Side-chain swaps in a minibinder against a clostridial antibiotic biosynthesis monooxygenase

The target is an antibiotic biosynthesis monooxygenase from Clostridia, and the sequence used here may cover just one domain of it. The site spans helices and beta strands, with hydrophobic side chains lying among charged and polar ones. The binder is a helical minibinder of 92 residues. All structures and outcomes here are computed, and none comes from experiment.

Target sequence: MIKIVAKNYVKADKVNDYIELAKKLVKATNDKDAGCLHYQLYQDATDPQVLTFLEEWESDEHLKQHMEAEHFKEMVPALSEFQEKPGELNIYQVVK

Starting binder: MSLRERMLEIIEKQYDKGKDHVILQMYYFVSMNAGLSDKELAELTKAFIAEKEKYVERLEKIGSEKALKRARNIKEFLEKLRKAVEEFEASQ

Folding the sequences together gives this model.
Amino acid sequence: MIKIVAKNYVKADKVNDYIELAKKLVKATNDKDAGCLHYQLYQDATDPQVLTFLEEWESDEHLKQHMEAEHFKEMVPALSEFQEKPGELNIYQVVK
Amino acid sequence: MSLRERMLEIIEKQYDKGKDHVILQMYYFVSMNAGLSDKELAELTKAFIAEKEKYVERLEKIGSEKALKRARNIKEFLEKLRKAVEEFEASQ
């Protein structure tokens, strides 16, 4: 199992548009992507422009397949247009 | 071929040779930041390389068979990325 934190810095006037499209990505991912254990959009409680996907995948291969899926390839570039600066990506493993 | 396209090719081929979270991290990063110009991507890629070179050094100090195998794969990946960035910058 791996955890993903994908943090996005969204343009102030595009927050609602980002959330609308991101909800479609969340639904498509949960509906279609094998090995998806958790996939949800969160908004920073103190900065409404910070929108973060918190994800859990059964394996590295499931994550790779998600990134190759049609809905990822279509929606993620569209979401990136709303960013005011580059997003940040962290990958975590369970401490054993 | 754009820097972005070349980097995606490097990512795919290197992951096929040896799966590693460092390679997946770069893949996801490039994918989530599709709006970056190649110039911006080049700068961020250099920062990534510098950070992960420190990680390679830590793996080499651990020195176990598993750590060294992983270090070789990551090091090869970073060198291919560096070459792509250098060639892009030379063409600007």
């Amino acid at each position: 199992m791996i955890k993903i934190v994908a943090k996005n810095y969204v343009k102030a006037d595009k927050v609602n548009d980002y959330i609308e499209l991101a909800k479609k990505l969340v639904k498509a991912t949960n509906d279609k992507d094998a090995g998806c254990l958790h996939y949800q959009l969160y908004q920073d409680a103190t900065d409404p422009q910070v929108l973060t996907f918190l994800e859990e995948w059964e394996s590295d291969e499931h994550l790779k397949q998600h990134m190759e899926a049609e809905h990822f390839k279509e929606m993620v570039p569209a979401l990136s247009e709303f960013q005011e600066k580059p997003g940040e990506l962290n990958i975590y493993q369970v401490v054993k | 071929m754009s820097l972005r396209e070349r980097m995606l090719e490097i990512i795919e081929k290197q992951y096929d040779k040896g799966k590693d979270h460092v390679i997946l991290q770069m893949y996801y990063f490039v994918s989530m930041n599709a709006g970056l110009s190649d110039k911006e991507l080049a700068e961020l890629t250099k920062a990534f390389i510098a950070e992960k070179e420190k990680y390679v050094e830590r793996l080499e100090k651990i020195g176990s068979e598993k750590a060294l195998k992983r270090a070789r794969n990551i090091k090869e990946f970073l060198e291919k990325l560096r070459k792509a960035v250098e060639e892009f910058e030379a063409s600007q």

In the starting model, the binder's second helix supplies most of the interface, helped by its first and third helices and the connecting loops. Each candidate makes one swap in the reference, meaning the best design so far, and is compared with it.

1. Swapping G to A at position 35 is predicted to reinforce the interaction. In the loop after the binder's second helix, glycine only grazes target S80. Alanine rests against target S80 and E81 and forms a backbone hydrogen bond to S80. The added methyl group probably fills a small gap, and it may also make the loop less flexible. This candidate becomes the reference.

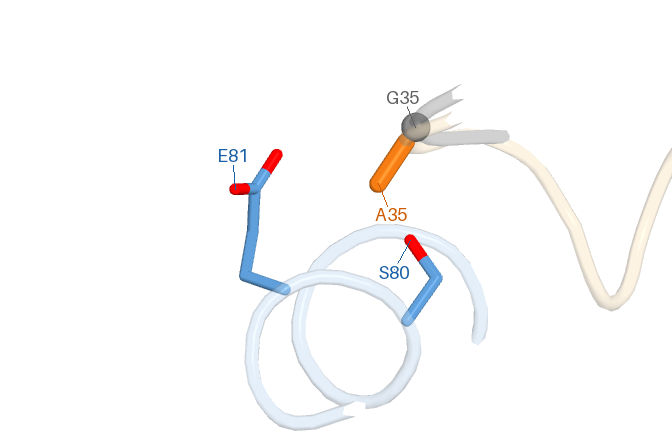
G to A at binder position 35 beside target S80 and E81, with the old side chain in gray, the new one in orange and target residues in blue. In every panel, a dashed line is a polar contact in that particular model; only those that persist from model to model count as bonds in the text.

2. The swap of S to L at position 31 is classed as enhancing predicted affinity. Serine, on the second helix, meets only target F72, whereas leucine reaches both M67 and F72. Nearby, binder Y27 gains contact with target K64 and a hydrogen bond to E68, although binder E12 now sits near the like charge of E68. A larger nonpolar side chain plausibly suits this methionine and phenylalanine patch better than a small hydroxyl does. L31 joins A35 in the reference.

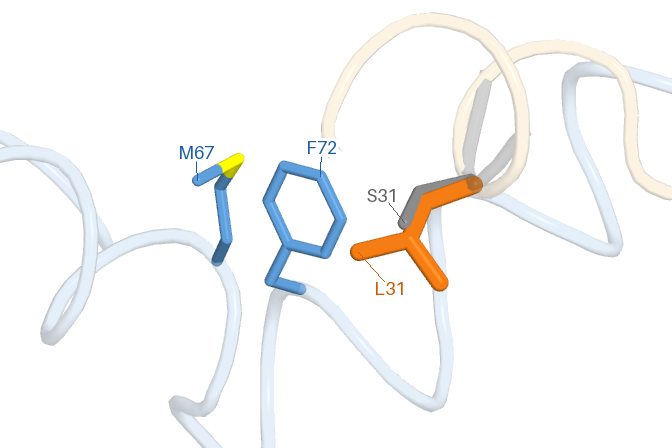
S to L at binder position 31, with target M67 and F72.

3. For I in place of L at position 31, the computed verdict is much worse binding. Isoleucine keeps target F72 and picks up V76 but loses M67, and binder Y27 gives up its contacts with target K64 and E68. The two isomers are similarly hydrophobic, so shape is the likely cause: branching next to the backbone seems to put the bulk where it cannot bridge M67 and F72. The reference keeps L31.

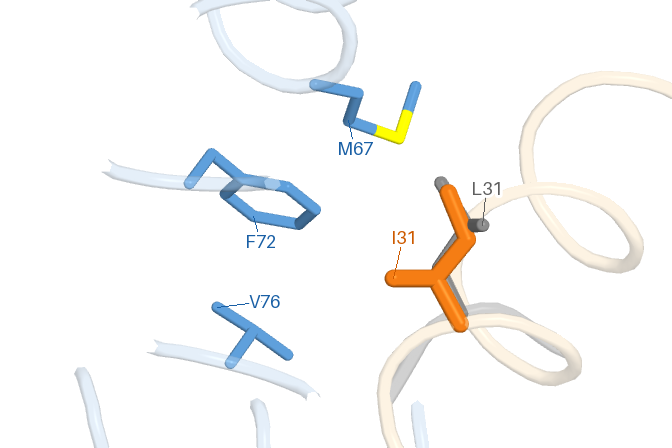
L to I at binder position 31, with target M67, F72 and V76.

4. With L to F at position 44, the candidate is predicted to rank far below the reference as a binder. Leucine, on the third helix, lies against target P86 in a loop. The phenylalanine variant cannot be placed reliably on the target, so there are no new contacts to explain the result. The rigid ring may crowd either that loop or the binder's own helices. L44 stays.

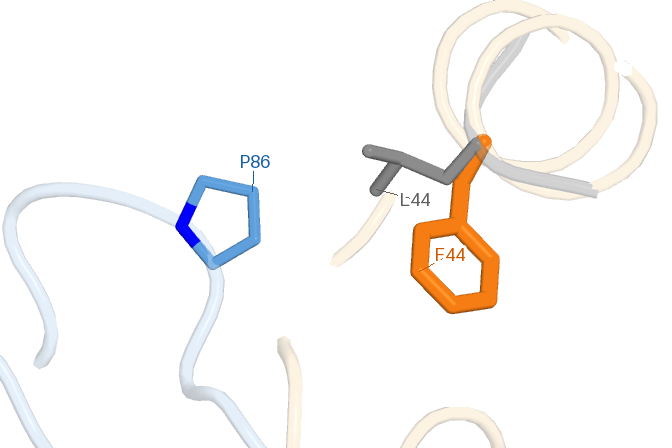
L to F at binder position 44 near target P86, with the variant laid onto the reference's pose.

5. The modelled effect of M to I at position 32 on binding is strongly unfavorable. From the end of the second helix, methionine reaches target A6, G87, E88 and L89, and it makes a backbone hydrogen bond to Q83. With isoleucine, no trustworthy arrangement of the complex emerges. One reasonable inference is that a shorter, branched side chain cannot follow the path that flexible methionine takes along the target's strands. The swap is dropped.

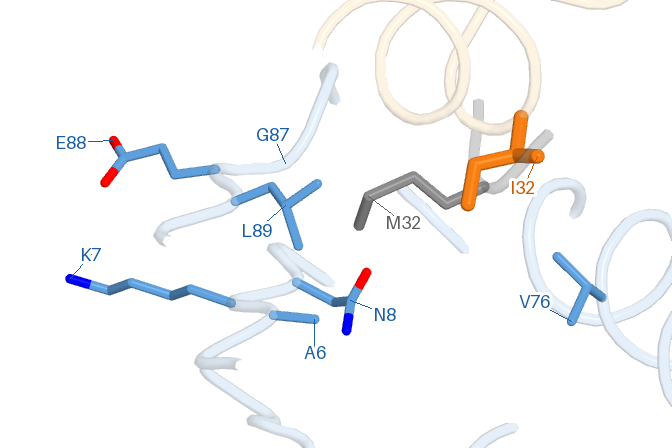
M to I at binder position 32, with target residues including A6, G87, E88 and L89.

6. The expectation for Y to W at position 27 is that binding stays about the same. Both rings, carried on the second helix, lie against target K64 and M67, but tryptophan lacks tyrosine's hydrogen bond to E68. Binder K19 also loses its salt bridge to target E61, and binder Y28 its contact with target A6, while binder E12 is no longer close to target E68. These changes may offset one another, or each may matter little. The reference retains Y27.

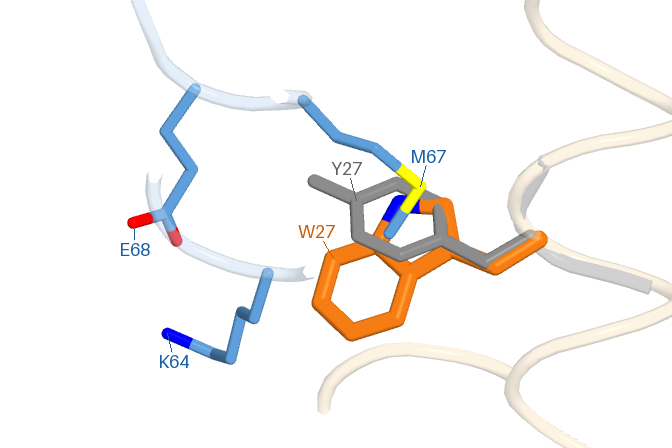
Y to W at binder position 27, with target K64, M67 and E68.

7. Swapping Y to H at position 28 is predicted to undermine the interaction. Tyrosine extends from the second helix into a pocket lined by target I4, A6, L63, M67, F72 and L89, where it hydrogen bonds to E55. Histidine keeps only M67 and L89, and the backbone hydrogen bond between binder M32 and target Q83 disappears too. The cost could come from the lost contacts or from placing a polar ring in greasy surroundings without a partner. Y28 is kept.

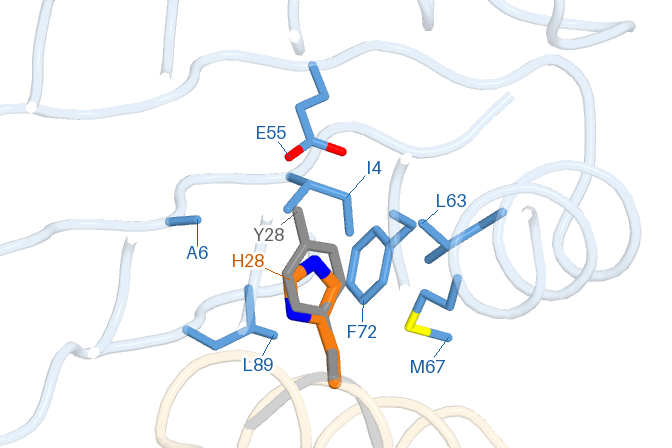
Y to H at binder position 28, with target I4, A6, E55, L63, M67, F72 and L89.

8. The swap of M to Y at position 32 is classed as sharply reducing predicted affinity. Tyrosine still meets target A6 and L89 and adds a hydrogen bond to N8, but it loses G87, E88 and the backbone bond to Q83. Binder Q25 and Y28 also stop resting against target L89 and A6, respectively. Taken with the isoleucine result, this suggests a space that suits a slender, flexible chain, where a new hydrogen bond does not make up for a poor fit. M32 remains.

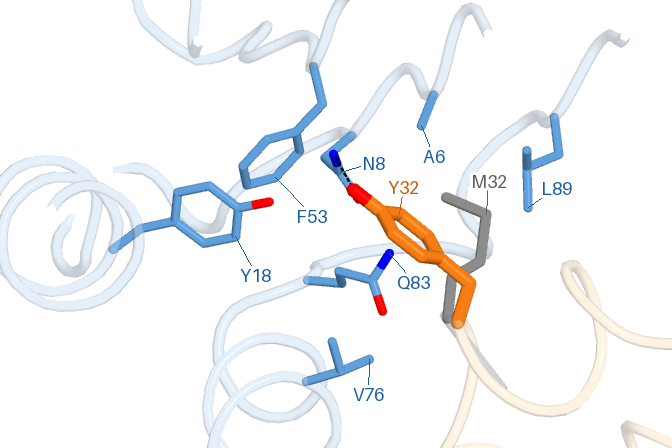
M to Y at binder position 32, with target residues including A6, N8, Q83 and L89.

9. For L to F at position 24, the computed verdict is worse binding. Leucine, on the second helix, contacts target D60, and phenylalanine spreads further along the same target helix to L63, K64 and M67. At the same time, binder K19 loses its salt bridge to target E61, and binder Q25 no longer nestles against target L89. The larger ring may gain its local contacts by pushing its neighbors out of place. The reference is unchanged.

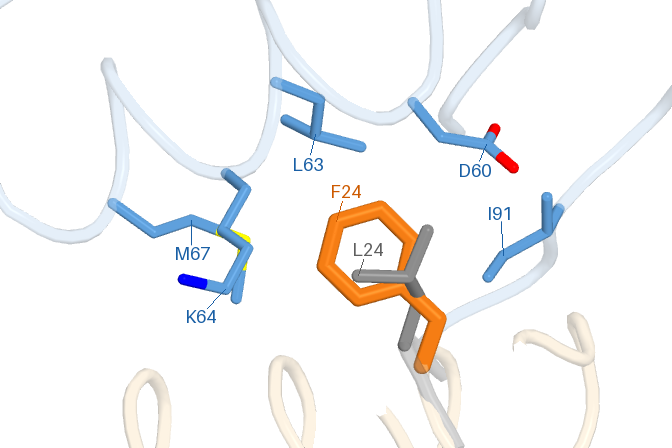
L to F at binder position 24, with target D60, L63, K64, M67 and I91.

10. With Q to Y at position 25, the candidate is expected to bind far less well than the reference. Glutamine, on the second helix, hydrogen bonds to the backbone of target L89 and lies against L89 and I91. The tyrosine variant has no dependable docked position, so its contacts are unknown. An amide is well suited to pairing with a strand's backbone, and a bulky ring probably cannot reproduce that geometry. The swap is not carried forward.

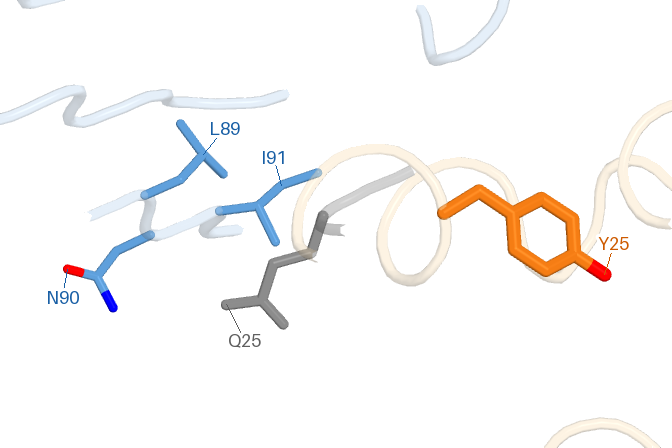
Q to Y at binder position 25 near target L89, N90 and I91, with the variant laid onto the reference's pose.

11. The modelled effect of Q to D at position 25 on binding is unfavorable. Aspartate still touches target I91 but loses both the packing and the backbone hydrogen bond at L89. Binder E12 moves clear of target E68, which does not rescue the result. Aspartate is shorter than glutamine and, when charged, has no side-chain hydrogen to donate, so both swaps here point to a need for glutamine's reach and amide group. Q25 stays.

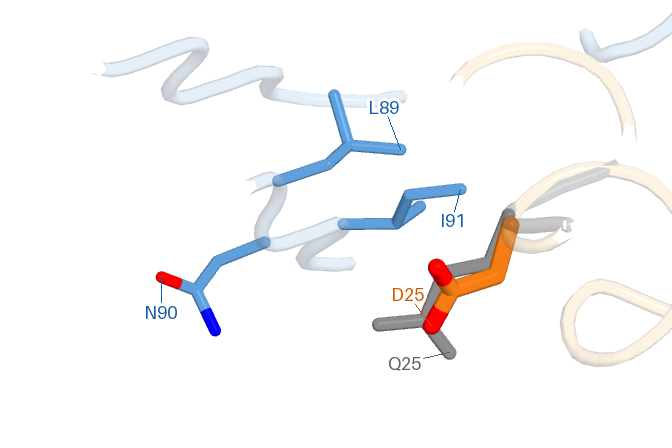
Q to D at binder position 25, with target L89, N90 and I91.

12. The prediction for Y to Q at position 27 is that binding is essentially unchanged. Glutamine keeps the contact with target M67 and hydrogen bonds to K64 instead of E68, while binder L24 gains contact with target K64. Since tryptophan is also tolerated, this position seems to accept varied side chains that reach K64 and M67, aromatic or otherwise. The reference keeps tyrosine.

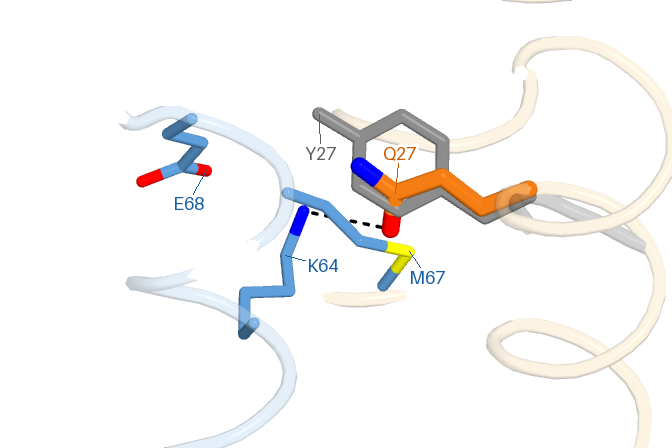
Y to Q at binder position 27, with target K64, M67 and E68.

13. Swapping A to L at position 35 leaves the predicted interaction about as strong as before. Leucine lies against target S80 and E81, as alanine does, but the backbone hydrogen bond to S80 is gone. So is the close approach of binder E12 to target E68. The extra carbons find no new partner on this polar surface, which suggests that a methyl group already supplies the useful packing. A35 is retained.

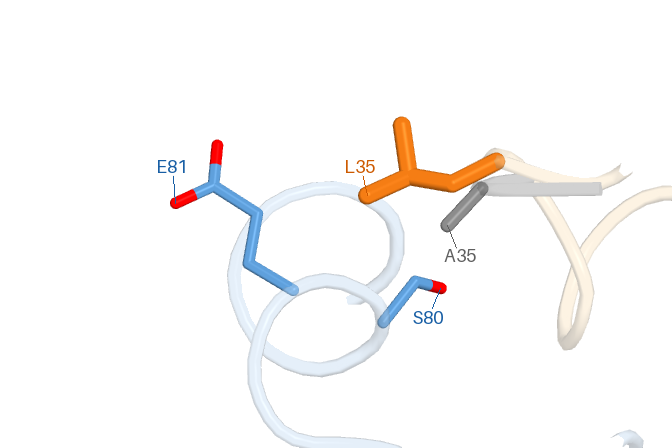
A to L at binder position 35, with target S80 and E81.

14. The swap of E to N at position 12 is classed as neutral for predicted affinity. Glutamate, on the first helix, sits near the like charge of target E68, whereas uncharged asparagine only brushes K64 and E68. Removing a repulsion can help in principle, but this one is probably weak, perhaps because the side chains are free to move apart. E12 remains in the reference.

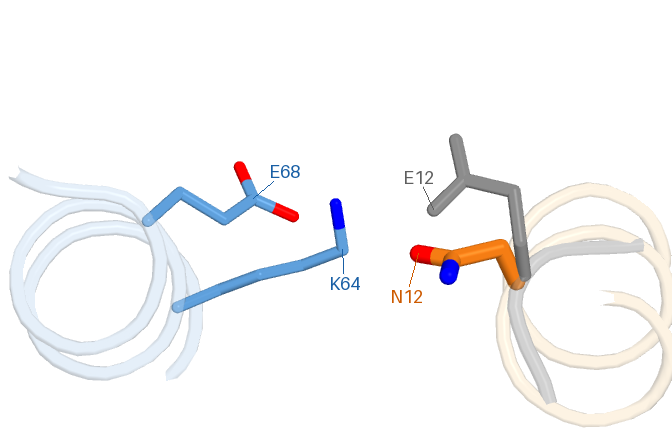
E to N at binder position 12, with target K64 and E68.

15. For F to L at position 29, the computed verdict is improved binding. Phenylalanine, on the second helix, makes only glancing contact with target G87 and L89, while leucine settles against E88 and L89. Binder E12 is no longer near target E68, and binder L44 loses its contact with target P86. The smaller side chain may let the helix sit more snugly along the target's strand. This candidate becomes the reference, carrying L29, L31 and A35.

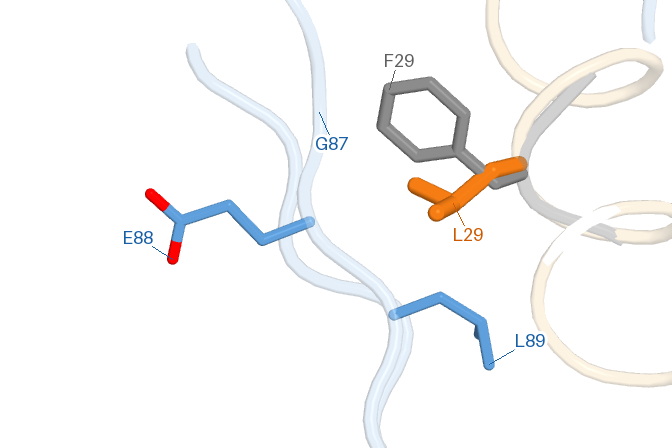
F to L at binder position 29, with target G87, E88 and L89.

16. With Y to A at position 28, the candidate is predicted to rank alongside the reference as a binder. Alanine keeps only target M67 and L89, giving up the rest of the pocket and the hydrogen bond to E55, while binder L24 trades target M67 for I91. The contacts do not explain why so large a loss costs so little. Histidine's penalty may therefore owe more to its polarity than to lost packing, though that swap is made in a different reference. Y28 is kept.

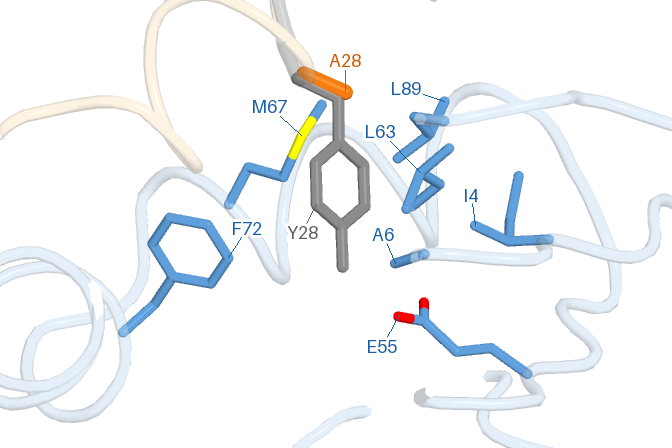
Y to A at binder position 28, with target I4, A6, E55, L63, M67, F72 and L89.

The best design overall is candidate 15, which combines G to A at position 35, S to L at position 31 and F to L at position 29. It is predicted to bind far better than the starting design, and its interface is modelled with confidence.

Final binder: MSLRERMLEIIEKQYDKGKDHVILQMYYLVLMNAALSDKELAELTKAFIAEKEKYVERLEKIGSEKALKRARNIKEFLEKLRKAVEEFEASQ

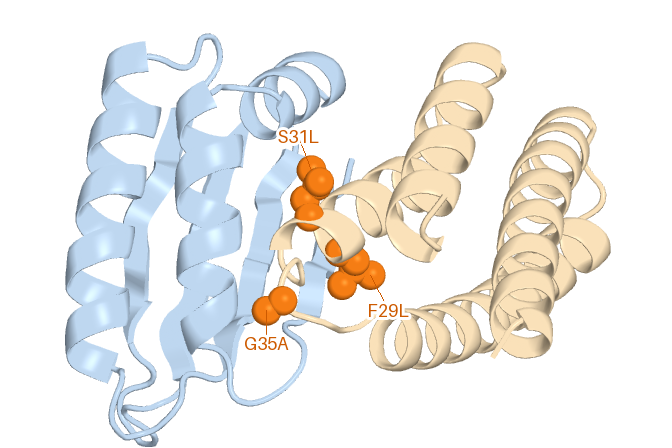
The whole final complex, with the target in pale blue, the binder in pale orange and the side chains that differ from the start as orange spheres.

The predictions favor a binder whose second helix spans the target's helices and strands with closely fitting side chains. On the strand side, they favor flexible methionine at binder position 32, glutamine at 25 to hydrogen bond with the backbone of target L89, and leucine at 29 against target E88 and L89. On the helical side, they favor leucine at 31 to bridge target M67 and F72, and leucine over phenylalanine at 24. In the binder's loop, alanine at 35 is enough to engage target S80 and E81. Binder Y15, K19, H21 and N33 add polar contacts in the model, but no swap tests their importance.

There is more freedom elsewhere in the binder. Position 27 accepts tyrosine, tryptophan or glutamine, and removing the charge at 12 makes little predicted difference. Tyrosine at 28 fills a pocket and reaches target E55, yet alanine ranks about as well. The predictions argue against histidine at 28, aspartate at 25, isoleucine at 31 or 32, and the aromatic replacements tried at 24, 25, 32 and 44. Against this target, they favor matching shape over added bulk.